User: The target is a DUF4259 domain-containing protein from Planctomycetaceae.

Target sequence: MGAWGYNTFEDDSTCDWAYDLYTAKNTVQFLRESLTPEDSDDYLEYDDCCSILGAAETVYSLLFEVRDSPPVEFQEWVQNHRGLDVTDLKPVCVLGLNRVLSKNSELNELWSENSTEYPEWKGNIERMIHAFNA

Starting minibinder: DELDELVEIVEADEHRIVLRYRDGDRYRYFVFRLSPNAPLLRVFDAETGRRYRDLPREIRRVMRRKARQHFREQRRLRRQ

In silico complex, binder last:
């Protein structure tokens, strides 16, 4: 429940988001919408943070590699969608991930209270940002 | 949201919330607790002690939203 680790799919909200990915009719549009949730008062709620992370990880997996042993269903989904062109989503991934790392992110707020694991969580996100910007 | 009506807060404090889910003709109760090591929420079915993974995803989403809204408000009040 909640998060059991600092990797993207080691979170209940993100795994539930993934089932929406698996059933999406228009995958690119679903990823774009997941990356750009509306925020109330510039605050990014936990589940919206997870949607951004899930979508960015999906784009990362399609463009580069599957990381950190996500659920087998996700790995199979990526393999079956290797032909999907998501290159144009890279800029919106970077913007979304920076929102997740901002002061107005519920997920960042909560992870920052875990001084032991926060660097690992943050580093995983920063590595995606660097890859998208390369 | 019509699913929102199926889930009600029946008890809550700074560290715990109890949600009641109307599952057909019966009520099921779920306890969400803050972990001391955020961002962890721990949830279990009050009757069985089992995790809530058996619930439909849409109901799980409503439960998480209500629990997180509650704890977000509790954090805001503590800062005042």
């Amino acid at each position: 429940m909640g998060a059991w680790g600092y990797n993207t799919f080691e979170d209940d909200s993100t795994c539930d988001w993934a089932y929406d990915l698996y059933t999406a009719k228009n995958t690119v549009q679903f990823l774009r919408e997941s990356l750009t949730p509306e925020d109330s008062d510039d605050y990014l709620e936990y589940d919206d943070c997870c949607s951004i992370l899930g979508a960015a990880e999906t784009v990362y997996s399609l463009l580069f590699e599957v990381r950190d042993s996500p659920p087998v269903e996700f790995q199979e989904w990526v393999q079956n969608h290797r032909g999907l062109d998501v290159t144009d989503l890279k800029p919106v991934c970077v913007l979304g991930l920076n929102r997740v790392l901002s002061k107005n992110s519920e997920l960042n707020e909560l992870w920052s209270e875990n001084s032991t694991e926060y660097p690992e969580w943050k580093g995983n996100i920063e590595r995606m940002i660097h890859a998208f910007n390369a | 949201d019509e699913l929102d009506e199926l889930v009600e807060i029946v008890e809550a404090d700074e560290h715990r919330i109890v949600l009641r889910y109307r599952d057909g003709d019966r009520y099921r109760y779920f306890v969400f607790r803050l972990s001391p090591n955020a961002p962890l929420l721990r949830v279990f079915d009050a009757e069985t002690g089992r995790r809530y993974r058996d619930l439909p995803r849409e109901i799980r989403r409503v439960m998480r939203r209500k629990a997180r809204q509650h704890f977000r408000e509790q954090r805001r009040l503590r800062r005042q």

All structures and binding outcomes here are computed predictions, not experimental measurements.

The first trial is R57K/R64L. Binder R57 lies against target D16 and Y19 and salt-bridges D20, while R64 bonds to target S13 and D16. What happens?

Model: The predicted effect is strongly negative, and no reliable pose emerges. Leucine cannot pair with an acid and lysine has less reach than arginine, so either mutation could weaken the hold on this acidic helix. The starting design remains the parent sequence.

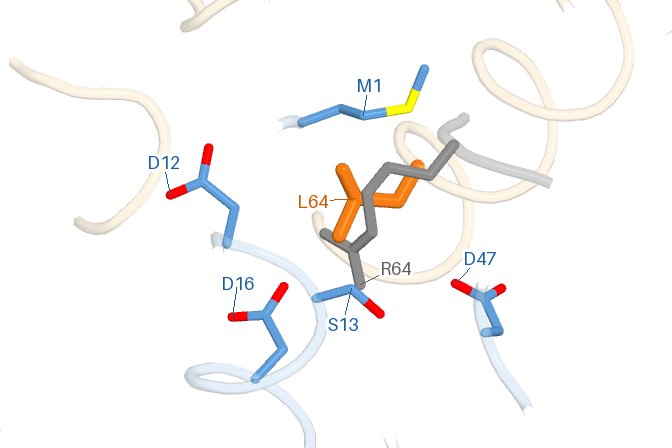
R64L near target D12, S13 and D16, with the old side chain gray, the new one orange and target residues blue. Each close-up shows one of several predicted models, with close polar atoms joined by dashes; the text follows the consensus of the predictions, so the two can differ.

User: What about A38P/Q69R? Binder A38, in a loop, touches target L110; Q69, in helix 3, has no steady partner.

Model: Predicted affinity rises, and both mutations enter the parent sequence. P38 still touches L110, while R69 gains a salt bridge to target E45. The added charge pair or a stiffer loop could be responsible.

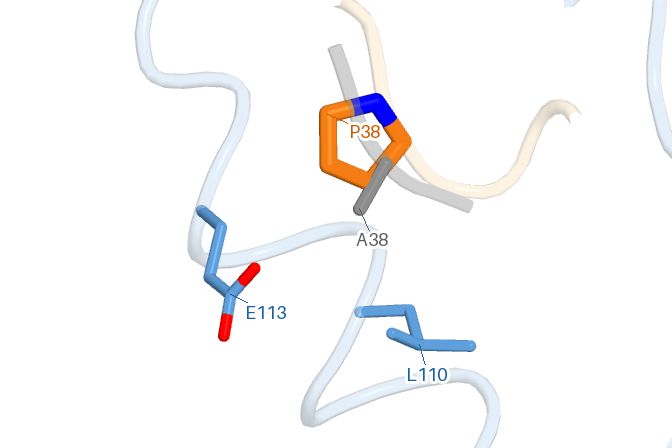
A38P beside target L110 and E113.

User: Next is L40I/R72Y. Binder L40, in strand 4, rests on target M1; R72, in helix 3, contacts target Y43 and salt-bridges E45 and E106.

Model: This scores far below the parent sequence. The pose shifts, I40 has no steady contact, and Y72 sits against target E106 and L110, hydrogen-bonding to the former. Lost charge pairing may hurt, as may the branched isoleucine.

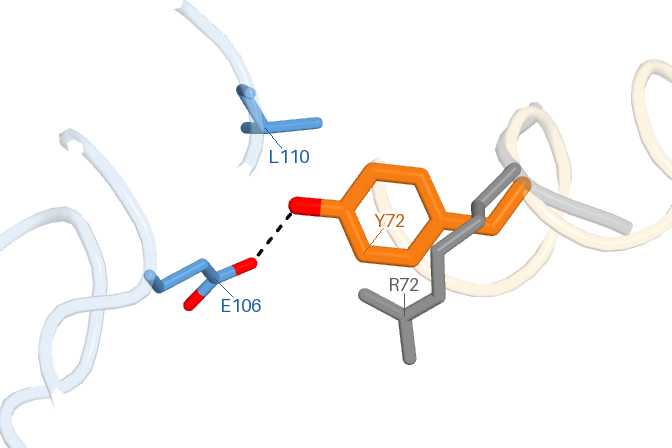
R72Y near target E106 and L110, with the old binder overlaid on the new pose.

User: And N37Q/R61K? Binder N37, in the loop, hydrogen-bonds to target N114, and R61, in helix 3, salt-bridges target D20.

Model: The pair is expected to reduce affinity. Q37 only grazes N114, while K61 keeps the bridge. The lost hydrogen bond is a possible cause, but the lysine could also contribute.

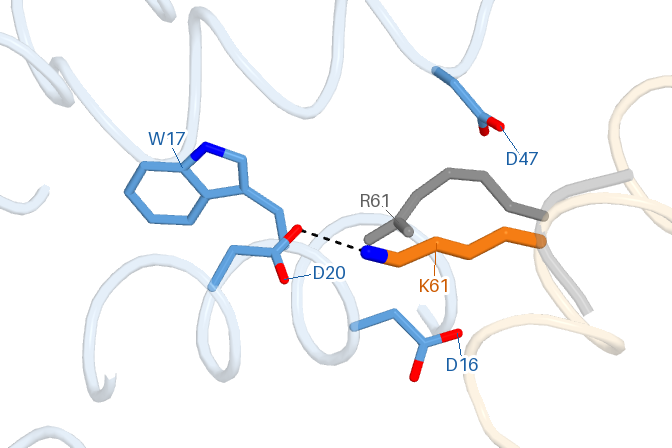
R61K near target D16, D20 and D47.

User: What does R61K do alone, given that bridge to target D20?

Model: Predicted affinity falls. This time K61 loses the bridge and merely brushes target D47. Lysine is unfavorable whether or not the bridge survives, suggesting that arginine's broader hydrogen-bonding group matters here.

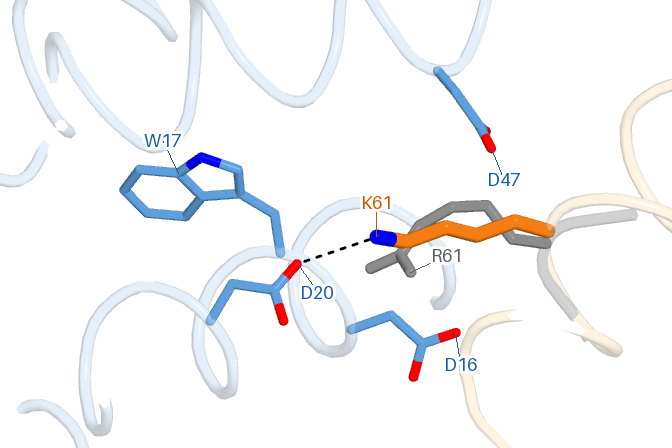
R61K alone, with target D16, W17, D20 and D47.

User: How does L40S/F44E fare? Binder L40 leans on target M1, and F44, in a loop, makes no lasting target contact.

Model: The predicted effect is positive, so both are carried forward. S40 nestles against target G2, while E44 stays off the target. Binder N37 gains hydrogen bonds to target N114 and S115, although R72 loses its salt bridges. A smaller residue 40 may let the loop settle closer, but E44's share is unknown.

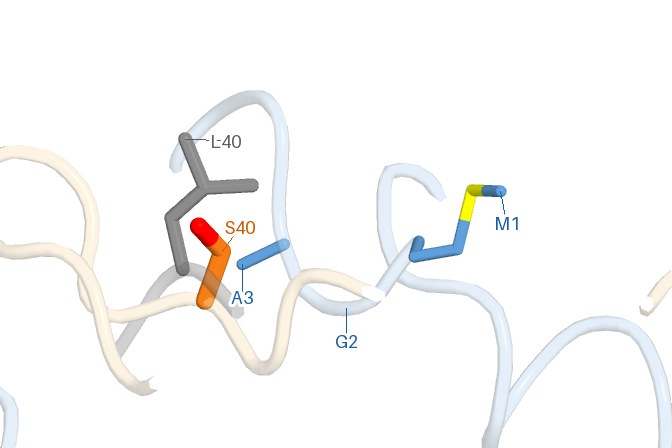
L40S beside target M1, G2 and A3.

User: Then comes N37K. Binder N37 now hydrogen-bonds with target N114, S115 and T116.

Model: Predicted affinity is essentially unchanged, and the parent sequence stays. K37 has no steady partner, but the backbone of binder P38 picks up a bond to N114. The loop appears able to compensate.

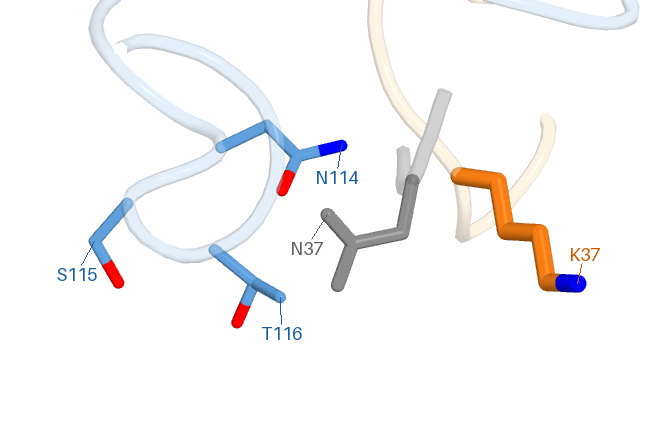
N37K near target N114, S115 and T116.

User: What about N37Y/R53K? Binder N37 has those same bonds, while R53, in helix 2, has no regular target contact.

Model: It scores below the parent sequence. Y37 lies against target N114 without the hydrogen bonds, and K53 stays uninvolved. Since N37K tolerates losing those bonds, tyrosine's bulk or an indirect effect of K53 seems likelier.

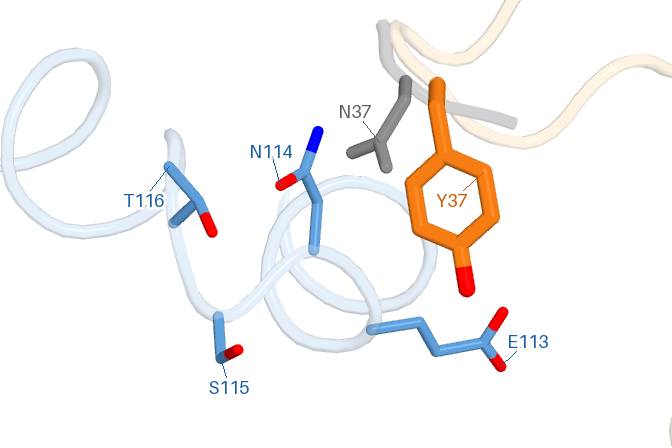
N37Y alongside target E113, N114, S115 and T116.

User: And S40I, where the binder's serine touches target G2?

Model: Predicted affinity falls sharply. I40 contacts target A3 instead, and binder N37 loses bonds to target N114 and S115. Together with the earlier mutations at 40, this suggests that a small side chain fits best against the target's N-terminus.

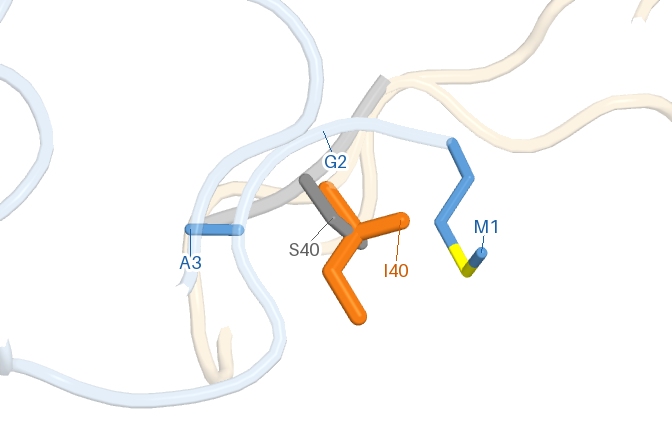
S40I next to target M1, G2 and A3.

User: Next is L41S/R60K. Binder L41, in strand 4, skims target M1 and G2; R60, in helix 3, salt-bridges target D16.

Model: These are expected to reduce affinity greatly. S41 only grazes target G2 and A3, and K60 keeps its bridge, but N37 again loses loop bonds. The small local changes do not explain so large a drop.

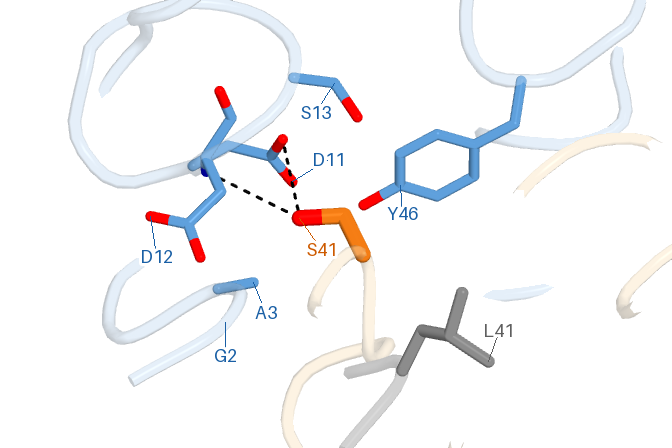
L41S among target G2, A3, D12 and S13.

User: What happens with R64F/R69L? Binder R64 hydrogen-bonds to target S13 and salt-bridges D16 and D47; R69 pairs with target E45.

Model: The predicted effect is strongly negative. F64 finds target M1, G2 and Y46, while L69 has no stable contact. Hydrophobic packing apparently cannot replace the charge pairs, though neither mutation can be singled out.

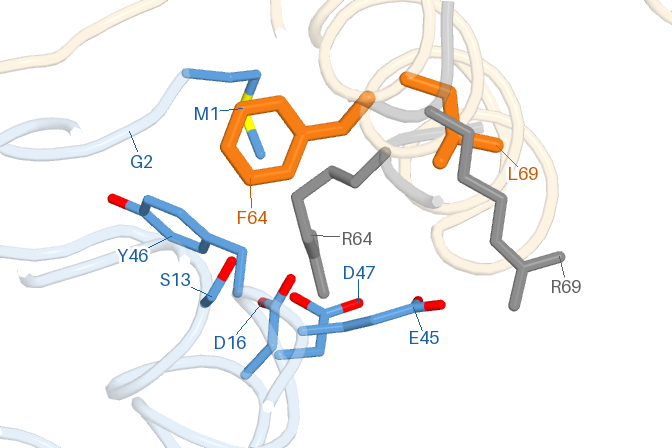
R64F/R69L with target M1, D16, E45, Y46 and D47.

User: And R75V/R79K, near the end of helix 3? Binder R75 salt-bridges target E106 and E109, and R79 pairs with target E113.

Model: The design scores well below the parent sequence, by a wide margin. The pose moves and V75 loses touch with the target, while K79 retains E113. Removing the charge at 75 is the likelier cause.

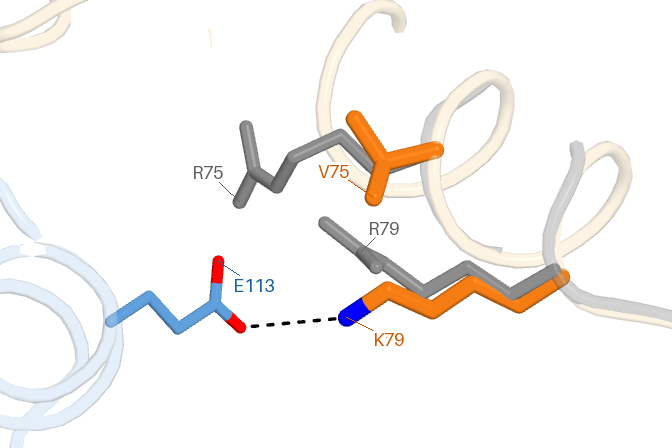
R75V/R79K near target E113, with the old binder overlaid on the new pose.

User: How about R61Q/R72L? Binder R61 bonds to the backbone of target D16 and salt-bridges D20; R72 now just rests on target Y43.

Model: Predicted affinity falls steeply, with no dependable pose. Both mutations remove positive charge facing an acidic surface, which plausibly weakens the attraction.

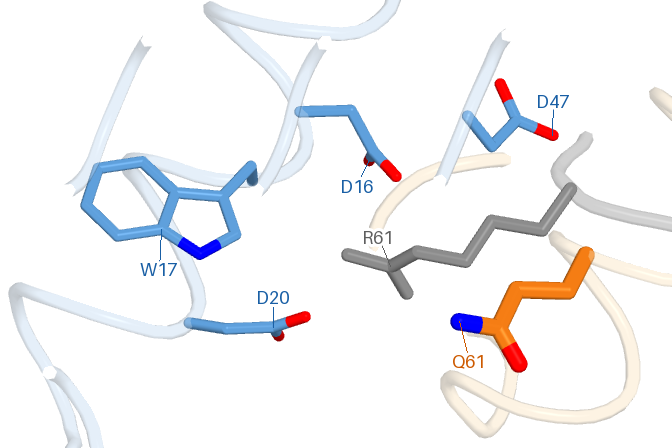
R61Q near target D16, D20 and D47.

User: Then P36H/R68V. Binder P36, in the loop, touches target N114, and R68, in helix 3, lies on target Y46.

Model: It scores about level with the parent sequence, which is retained. Both new residues keep those partners, although the pose shifts and binder L34 reaches target Y46 and L110. R68 has no salt bridge to lose, which may explain why valine is tolerated.

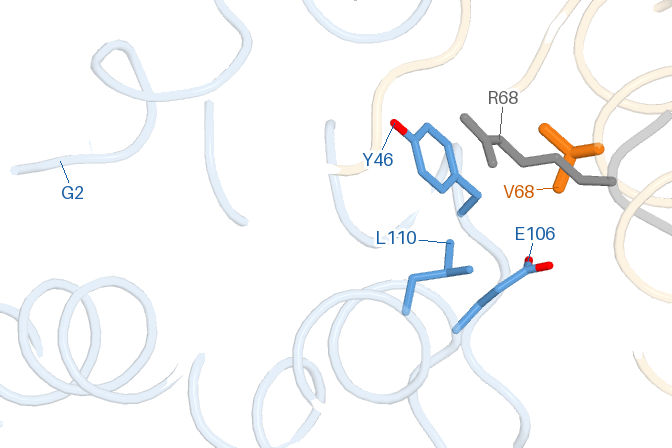
R68V near target Y46, E106 and L110.

User: What about V43P? Binder V43, in strand 4, contacts target M1.

Model: It is expected to enhance affinity and joins the parent sequence. P43 hardly reaches M1, but binder Y52 gains a hydrogen bond to target D12, and N37 rearranges its bonding to target N114. The benefit is probably indirect, perhaps through a more constrained backbone.

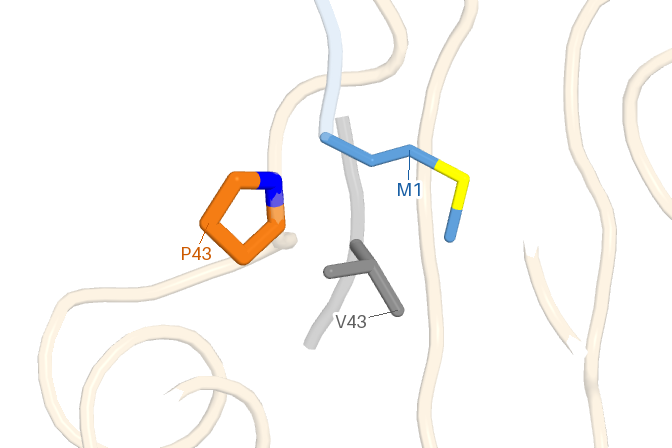
V43P beside target M1.

User: And L41M? Binder L41 now packs against target M1 and shares a backbone hydrogen bond with it.

Model: The predicted effect is neutral, so leucine stays. M41 preserves both interactions, as might be expected of a similarly sized hydrophobic residue.

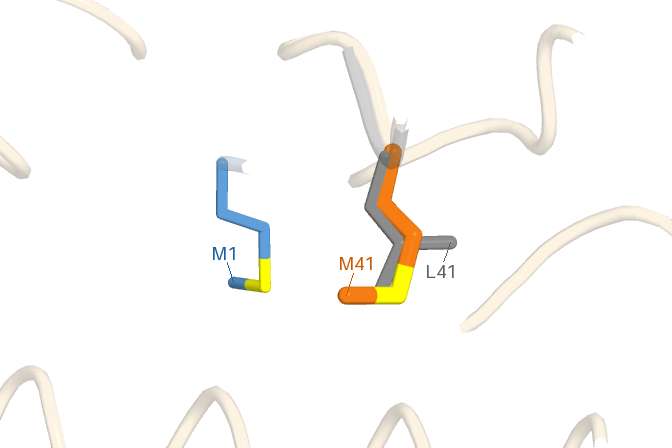
L41M against target M1.

User: What does R72K do? Binder R72 still lies against target Y43.

Model: Predicted affinity falls substantially. K72 keeps both the charge and the Y43 contact, so the contacts offer little explanation. Arginine's flat guanidinium may suit this aromatic and acidic patch, consistent with the poor predictions for designs carrying tyrosine or leucine here.

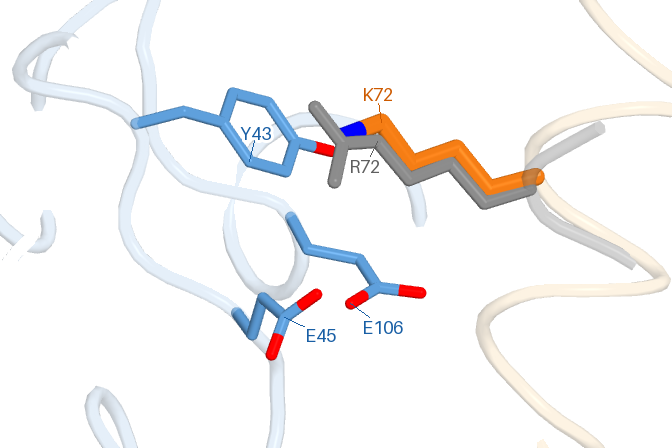
R72K among target Y43, E45 and E106.

User: Next is P38V/L41H. Binder P38 sits against target A3, W4 and W111; L41 has its packing and backbone bond with target M1.

Model: This scores far below the parent sequence. H41 keeps the backbone bond and adds another hydrogen bond to M1, but V38 makes no steady contact and binder N37 lets go of target N114. Proline's fit against the tryptophans may be the main loss, though histidine could contribute.

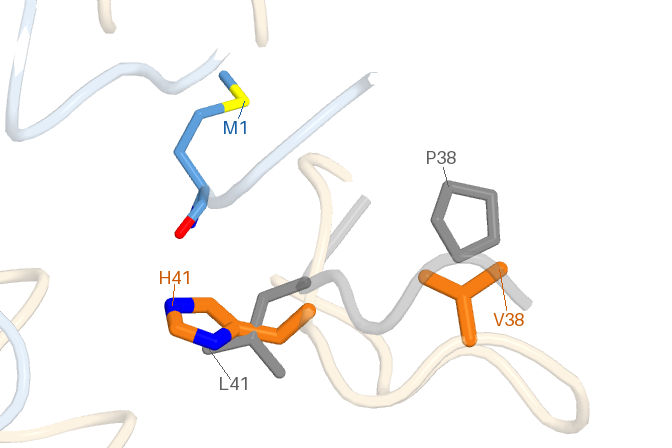
P38V/L41H near target M1, with the old binder overlaid on the new pose.

User: And F32L/P39D? Binder F32, in strand 3, touches target M1; P39 packs against target L110 and W111 and shares a backbone bond with A3.

Model: The predicted effect is negative, and the parent sequence stands. L32 still touches M1, whereas D39 keeps L110, loses W111 and A3, and sits near target E113. Charge repulsion and lost packing are plausible causes.

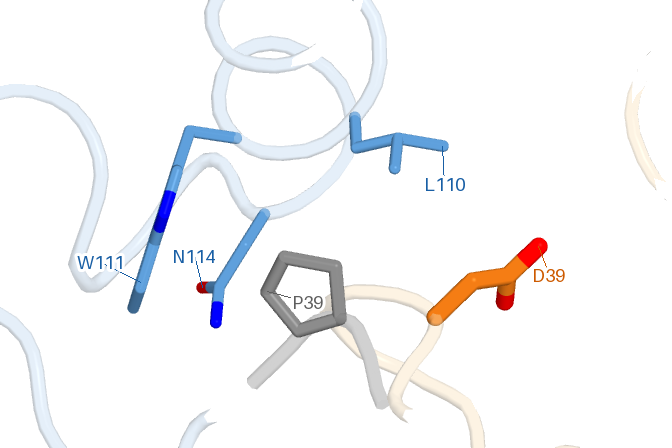
P39D near target L110, W111 and N114.

User: Which design comes out best, and what does this target want?

Model: The best carries A38P/L40S/V43P/F44E/Q69R and scores far above the start, with a confidently predicted interface.

Final sequence: DELDELVEIVEADEHRIVLRYRDGDRYRYFVFRLSPNPPSLRPEDAETGRRYRDLPREIRRVMRRKARRHFREQRRLRRQ

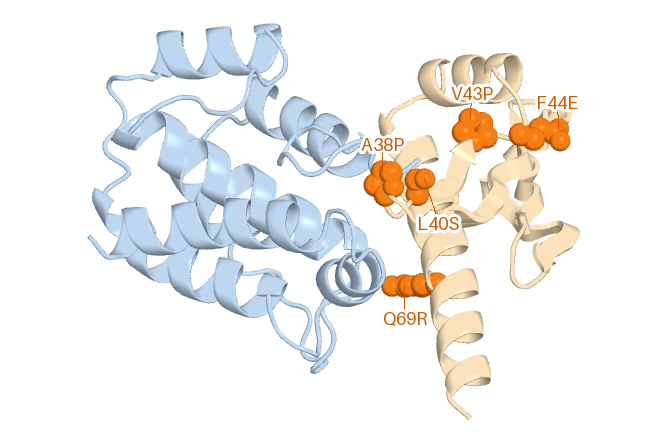
The final complex, with the target pale blue, the binder pale orange and side chains that differ from the start as orange spheres.

The predictions favor arginines along binder helix 3, facing the target's acids. R57, R60, R61 and R64 cover target D12, D16, D20 and D47; R69 pairs with E45; and R75 and R79 meet E106 and E109. R72 rests on target Y43. Even lysine is unfavorable at 61 and 72, whereas 68 appears more tolerant.

They also favor a compact loop and strand against the target's N-terminus and hydrophobic patch: binder prolines at 38 and 39 against target W4, L110 and W111, a small serine at 40 beside G2, leucine or methionine at 41 on M1, and proline at 43. Binder position 37 accepts asparagine or lysine. The changes to avoid, by these predictions, are isoleucine at 40, probably an acid at 39, and neutral replacements for the salt-bridging arginines.